Student: How does a binder grip a surface made largely of leucine, phenylalanine, proline and methionine, while satisfying the polar groups scattered among them? That is the problem posed by this site on a DUF3703 domain-containing protein from Pseudobdellovibrionaceae.

The target sequence is: MNLMRTQFADRAVIRAKSEIESGNHELAWKYLEEAHIFSQPDAGMHLYVHWEMLRLAKQQGNKSELFGQILRLLLAVPSSVFRMYPAGNNGRSNVGLFSPMPLSKRHEKKLNELEKLEKQRIESGGTLQKYQRQHPLTRR

The starting design, a 90-residue minibinder, is: MSPERIAELAERLLELIERDDREGVDRLYRDAAEAGMTLEEFRVFLGRLSQAAQRRAEELGSIELLFRVAIYAAAGMAFMVGYHARRARQ

Modelled complex:
């Protein structure tokens, strides 16, 4: 699993939650969509992103999004474990659960950067990453 | 497998799930694998199932249907991935 990618997804969730607190729901959704794209290979982070999407959908009273997020939440762990998730999917209920979506050029570049950083982390024996790593799933 | 056949199987699976027909679900997965359904075709199948299930659960107001769909879909993932992994080791 790419820990640098998981950390990026976690930071996007943190930004989304800050926007939710500020009432900026459109921007919050953009950060959650970004978090979803990067979270999918990590079963725990994937589940957490859908939990936060579920919470926002409920707060907004959006029933269609809510029902879709319940299904996505329940399928997040199996989808990640069995690698059934589609590339680039933003996790929204108006997009097919298994529909691939093209990555933006910004997201392609970010993904390549994160792969490079993960390779560097592994080659260094993880020393730098241990220093920078926090508890992603406990950082709530 | 044709897209029409995949869509038919997904509709059939949702009917079986609504009736909680576990044996029927198991037979459907086995028959699909033996008929040559690939993992990519299975992903398309899951997409059709998920779309239909989301719509149906919303119409009925049924969170229970979503749980059933998720349980049977996860079981299908385990079965199909395992089936194809065993064949790849031949």
């Amino acid at each position: 699993m790419n820990l640098m990618r998981t950390q990026f997804a976690d930071r996007a969730v943190i930004r989304a939650k800050s926007e939710i607190e500020s009432g900026n729901h459109e921007l919050a959704w953009k950060y959650l969509e970004e978090a979803h794209i990067f979270s999918q290979p990590d079963a725990g982070m994937h589940l957490y992103v859908h939990w936060e999407m579920l919470r926002l959908a409920k707060q907004q009273g959006n029933k269609s999004e809510l029902f879709g997020q319940i299904l996505r939440l329940l399928l997040a762990v199996p989808s990640s474990v069995f690698r059934m998730y589609p590339a680039g999917n933003n996790g929204r209920s108006n997009v097919g659960l298994f529909s691939p979506m093209p990555l933006s050029k910004r997201h392609e570049k970010k993904l390549n950067e994160l792969e490079k950083l993960e390779k560097q982390r592994i080659e260094s024996g993880g020393t730098l990453q241990k220093y920078q790593r926090q508890h992603p799933l406990t950082r709530r | 497998m044709s897209p029409e056949r995949i869509a038919e199987l997904a509709e059939r699976l949702l009917e079986l799930i609504e009736r909680d027909d576990r044996e029927g679900v198991d037979r459907l997965y086995r028959d699909a694998a033996e008929a040559g359904m690939t993992l990519e075709e299975f992903r398309v199948f899951l997409g059709r199932l998920s779309q239909a299930a989301q719509r149906r659960a919303e119409e009925l107001g049924s969170i229970e249907l979503l749980f059933r769909v998720a349980i049977y879909a996860a079981a299908g993932m385990a079965f199909m991935v395992g089936y194809h992994a065993r064949r790849a080791r031949q």

Tutor: The binder lays its third and fourth helices against a helical stretch of the target and the neighbouring loops. Every structure and every effect on binding here is a computed prediction, not a measurement.

Student: Does the Glu58Lys design retain, exceed or fall short of the starting design's binding?

Tutor: It is predicted to fall short, so glutamate stays. On helix 3, Glu58 rests against the target's Ser64. Lysine hydrogen-bonds to that serine and also reaches the target's Phe67, so the contacts don't explain the loss. The reversed charge may play a part.

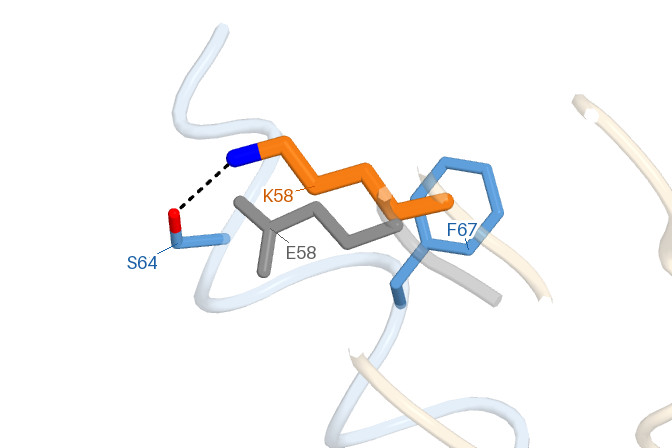
Glu58Lys, with the old side chain in gray, the new one in orange, and the target's Ser64 and Phe67 in blue. Each close-up shows one of several predicted models, with close polar atoms joined by dashes; the text counts only contacts that most of the models share.

Student: What is the effect of Phe42Leu together with Ala74Thr?

Tutor: Positive, in the prediction, making this the best design so far. Leu42 on helix 3 keeps phenylalanine's contact with the target's Met84, and Thr74 on helix 4 sits against the target's Pro78, as alanine does. Elsewhere, binder Gln51 now meets target Gly96, and binder Val69 meets target Leu71. The helices may settle differently, but neither change can be credited alone.

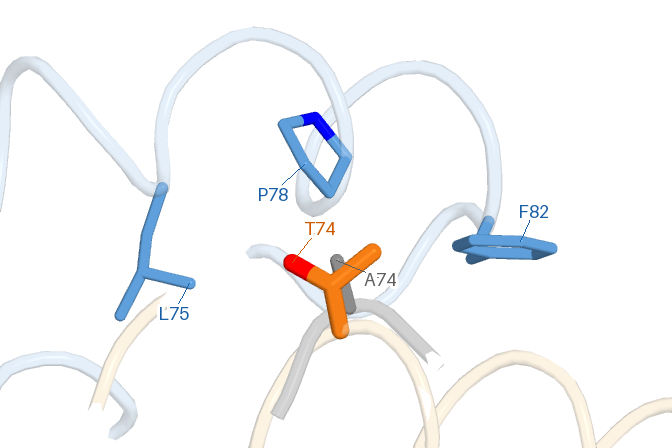
Ala74Thr beside the target's Leu75, Pro78 and Phe82.

Student: Is Leu66Phe likely to harm binding?

Tutor: No, it is predicted to be neutral, and leucine stays. From helix 4, Leu66 touches the target's Phe67 and Ile70. The ring adds target Leu71, and binder Ile63 picks up target Phe67. However, binder Gln51 leaves target Gly96, and binder Gln54 loses both target Gly68 and its hydrogen bond to the target's Ser93 backbone. The gains and losses appear to cancel.

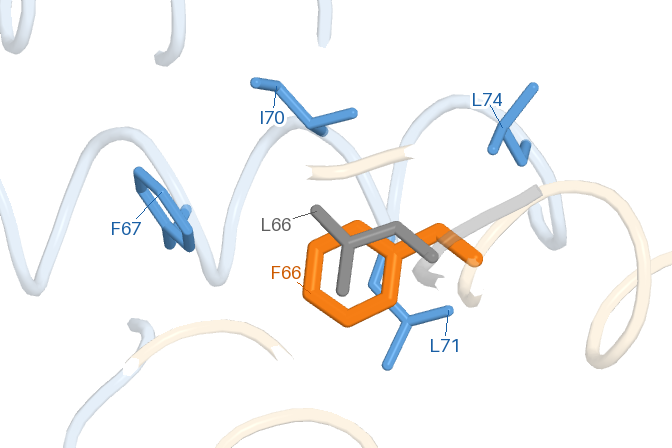
Leu66Phe among the target's Phe67, Ile70, Leu71 and Leu74.

Student: With Ser50Thr, would the complex be more or less stable?

Tutor: More stable, as modelled, and the change is carried forward. Serine on helix 3 contacts the target's Leu97, while threonine also reaches its Leu71 and Phe98. The extra methyl group probably fills space among these nonpolar side chains, outweighing the contacts that binder Gln51 and Val69 give up.

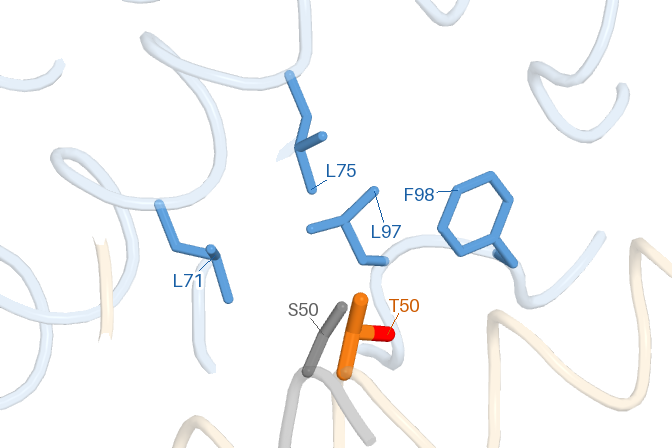
Ser50Thr with the target's Leu71, Leu75, Leu97 and Phe98.

Student: Does Arg43Met match, exceed or fall short of the best design so far?

Tutor: Its predicted binding falls far short, so arginine stays. Arg43 on helix 3 lies against the target's Met84 and hydrogen-bonds to the backbone of its Arg83. Methionine touches target Met84, Tyr85 and Pro86, and binder Met77 gains target Phe98, but the hydrogen bond is gone. Extra nonpolar contact seems a poor substitute for arginine's charged, hydrogen-bonding tip.

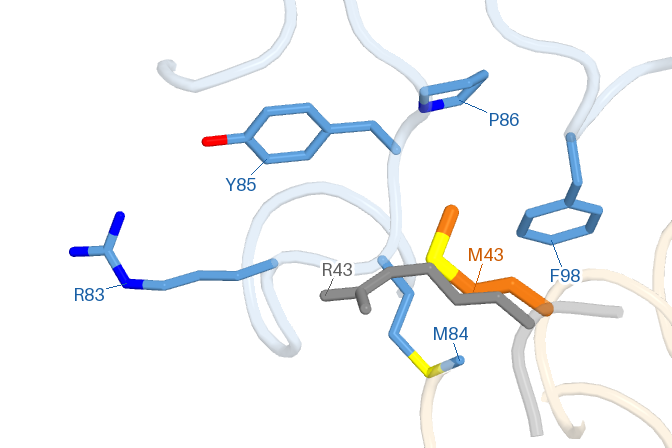
Arg43Met near the target's Arg83, Met84, Tyr85, Pro86 and Phe98.

Student: What is the effect of pairing Ala57Gly with Glu58Tyr?

Tutor: The computed effect is positive, and both helix 3 changes are kept. Position 57 only grazes the target's Phe67 with either residue. Glu58 by now leans on that same phenylalanine, whereas tyrosine spreads across the target's Lys63, Ser64 and Phe67. A broad, uncharged ring plausibly suits this patch better than glutamate or lysine, though its effect isn't separated from the glycine's.

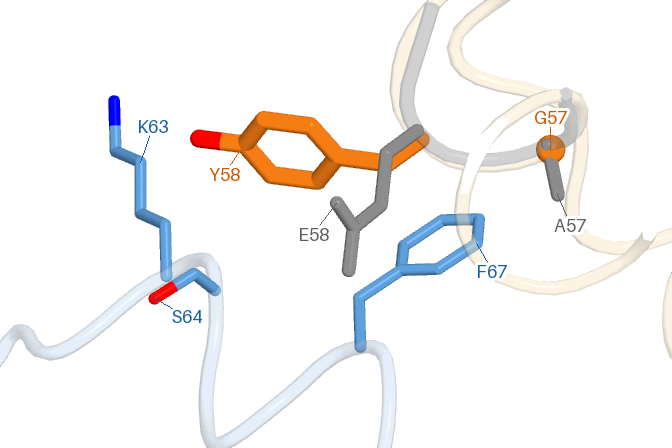
Glu58Tyr and Ala57Gly beside the target's Lys63, Ser64 and Phe67.

Student: Is Gln51Asp likely to be harmful?

Tutor: No, it is predicted to help, giving a new best design so far. Gln51 on helix 3 has no steady target contact at this stage, and aspartate only brushes the target's Gly96 and Leu97. Such light contact doesn't account for the gain.

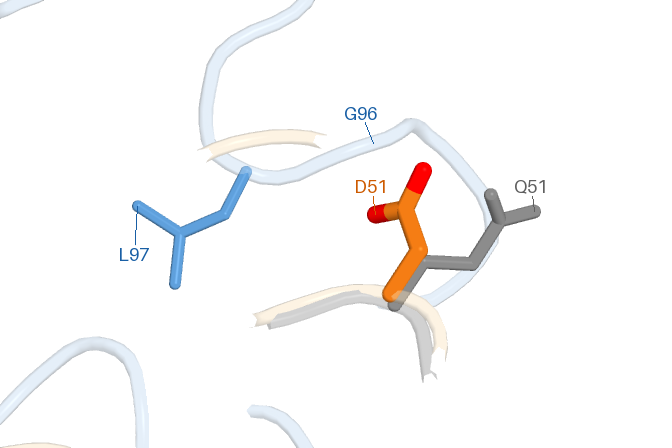
Gln51Asp near the target's Gly96 and Leu97.

Student: Would Ala7Glu with Val81His make the complex more or less stable?

Tutor: About equally stable, by prediction, so neither is adopted. Position 7 on helix 1 has no lasting contact with the target either way. On helix 4, histidine takes over valine's contact with the target's Phe82, apparently serving much the same purpose.

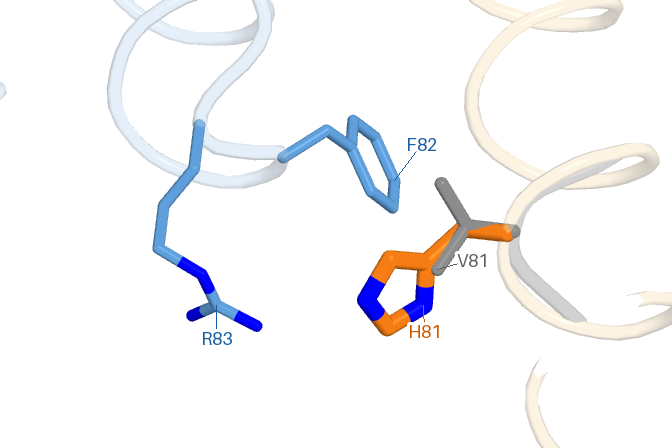
Val81His beside the target's Phe82 and Arg83.

Student: Does Glu11Arg retain the binding of the best design so far, exceed it or fall short?

Tutor: It is expected to retain it, and glutamate stays. Neither side chain at this helix 1 position engages the target, which probably explains why reversing the charge matters so little.

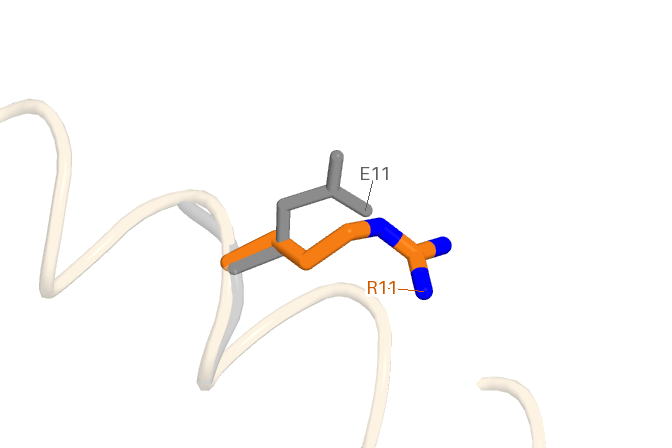
Glu11Arg, with no target residue close enough to be drawn.

Student: What does Glu11Arg combined with Ala75Arg do to binding?

Tutor: Neutral, as computed, and the pair is set aside. Position 11 again makes no steady contact. Position 75 belongs to helix 4, but neither alanine nor arginine there holds on to the target. A residue can sit on a binding helix without joining the interface.

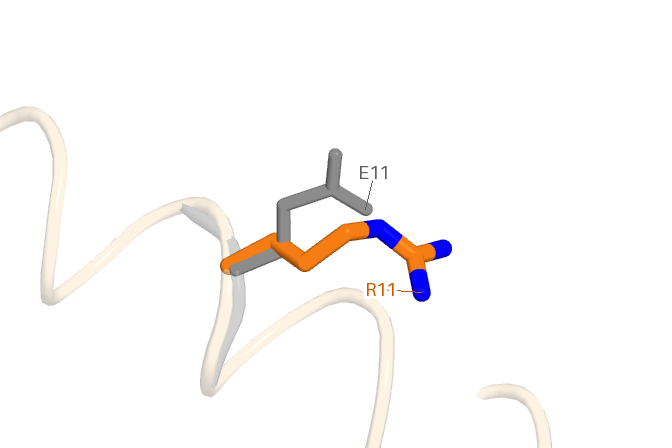
Glu11Arg in the paired design, with no target residue near enough to show.

Student: Is Phe67Val in the binder likely to hurt?

Tutor: No, the prediction is neutral, and phenylalanine stays. The binder's Phe67 on helix 4 rests on the target's Leu74, which the shorter valine hardly reaches. That contact seems to contribute little.

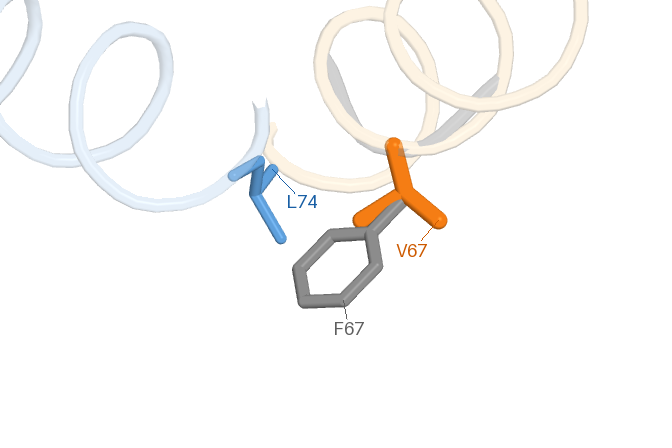
The binder's Phe67Val beside the target's Leu74.

Student: If Ala53Gly goes in, is the complex more or less stable?

Tutor: Much less stable, in the prediction, so alanine stays. Ala53 on helix 3 has no steady target contact, and the glycine design can't be placed on the target reliably, leaving its contacts uncertain. Glycine may loosen the helix or remove internal support, but that is an inference.

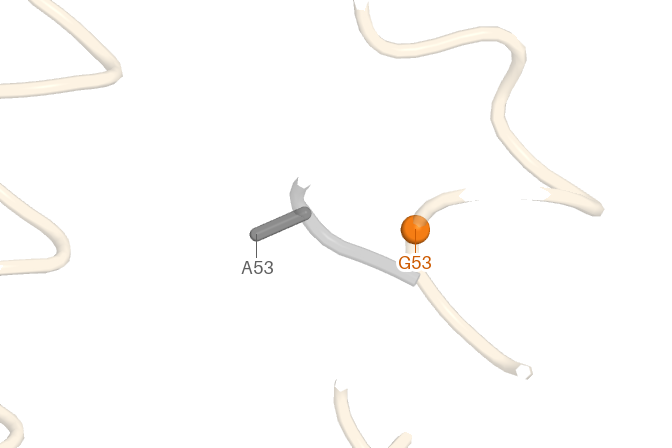
Ala53Gly laid onto the earlier design's pose, with no target residue close enough to be drawn.

Student: How does Glu41Asp with Ala53Gly compare with the best design so far?

Tutor: It falls far short in predicted binding, and neither change is kept. Neither helix 3 position has a steady target contact before or after, yet binder Leu66 loses target Leu71. Since Ala53Gly is so damaging alone, it is the likelier cause, perhaps through an altered binder shape. Aspartate doesn't rescue it, and its own effect is unknown.

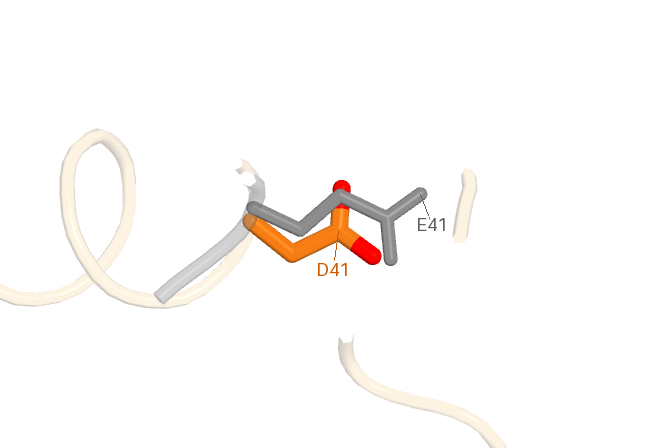
Glu41Asp, with no target residue within drawing range.

Student: What is the effect of the binder changes Phe67Val and Ala78Ile together?

Tutor: Neutral, as modelled, so both are left out. Valine again just skims the target's Leu74. Further along helix 4, isoleucine meets the target's Phe82, as alanine already does, so the added bulk finds no new partner.

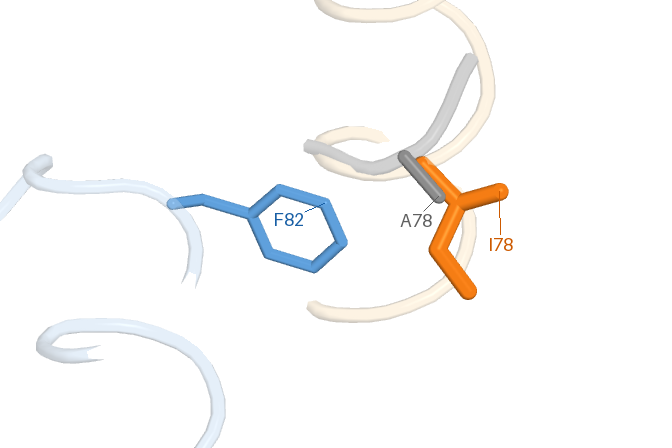
Ala78Ile against the target's Phe82.

Student: Is Val81His with Arg87Lys likely to harm binding?

Tutor: No, it is expected to be neutral, and neither is taken up. Histidine keeps valine's contact with the target's Phe82, and here also hydrogen-bonds to that residue's backbone and touches target Met84. Position 87 on helix 4 has no steady contact either way. The added interactions bring the pair no clear gain.

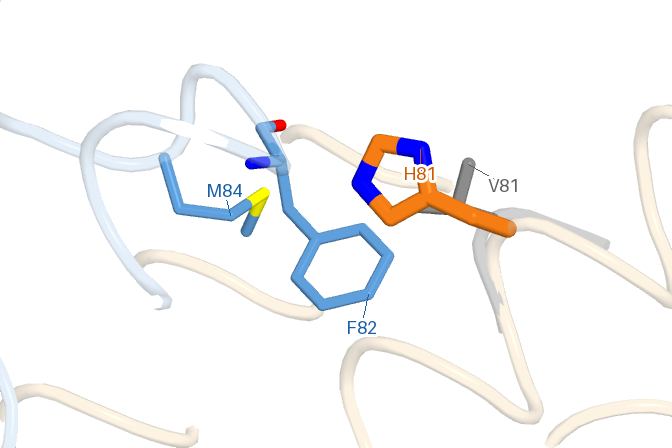
Val81His with the target's Phe82 and Met84.

Student: Would Ala7Glu alone leave the complex more or less stable?

Tutor: About equally stable, by prediction, and alanine stays. Neither residue engages the target from helix 1, consistent with the neutral result when this change accompanies Val81His.

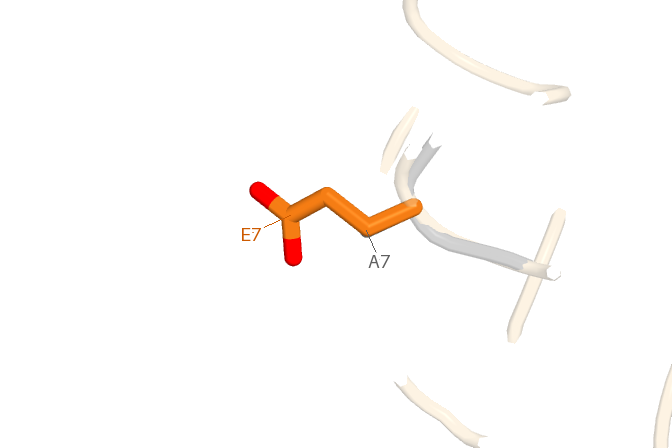
Ala7Glu, with no target residue near enough to appear.

Student: Which design is best overall?

Tutor: The one carrying Phe42Leu, Ser50Thr, Gln51Asp, Ala57Gly, Glu58Tyr and Ala74Thr. Its predicted binding is far better than the starting design's, and its interface is modelled with confidence.

Its sequence is: MSPERIAELAERLLELIERDDREGVDRLYRDAAEAGMTLEELRVFLGRLTDAAQRRGYELGSIELLFRVAIYATAGMAFMVGYHARRARQ

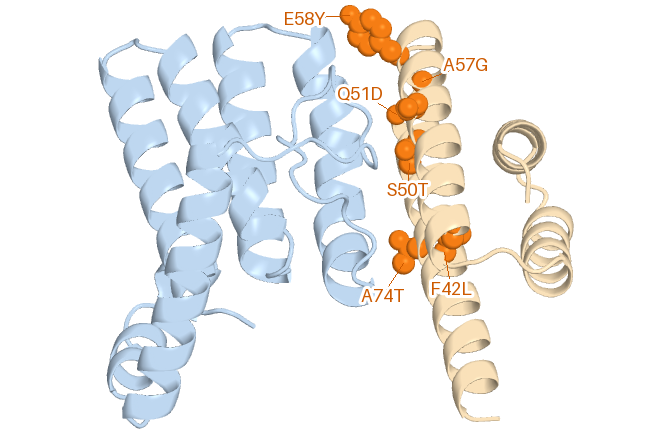
The whole final complex, with the target in pale blue, the binder in pale orange, and side chains that differ from the start as orange spheres.

Student: So what does this target want from a binder?

Tutor: The predictions favor a nonpolar face on two helices, with well-placed hydrogen bonds. On binder helix 3, that means arginine at 43, bonding to the backbone of target Arg83 and Met84, and threonine at 50, against target Leu97 and Phe98. Aspartate is favored at 51, for unclear reasons. Binder Leu42 on target Met84 and binder Tyr58 on target Ser64 and Phe67 are each favored as part of a pair. Binder Leu46 covers target Phe98, and binder Gln54 bonds to target Arg72 and the Ser93 backbone, though neither is varied.

On helix 4, the binder's Ile63, Leu66 and Ala70 line the target's nonpolar stretch from Phe67 to Leu75, while binder Thr74 and Met77 meet target Pro78. The binder's positions 67, 78 and 81 tolerate the alternatives tried, without evident benefit.

The predictions argue against lysine at binder position 58, and strongly against trading Arg43 for methionine or putting glycine at 53, where alanine appears to matter even without a steady contact with the target.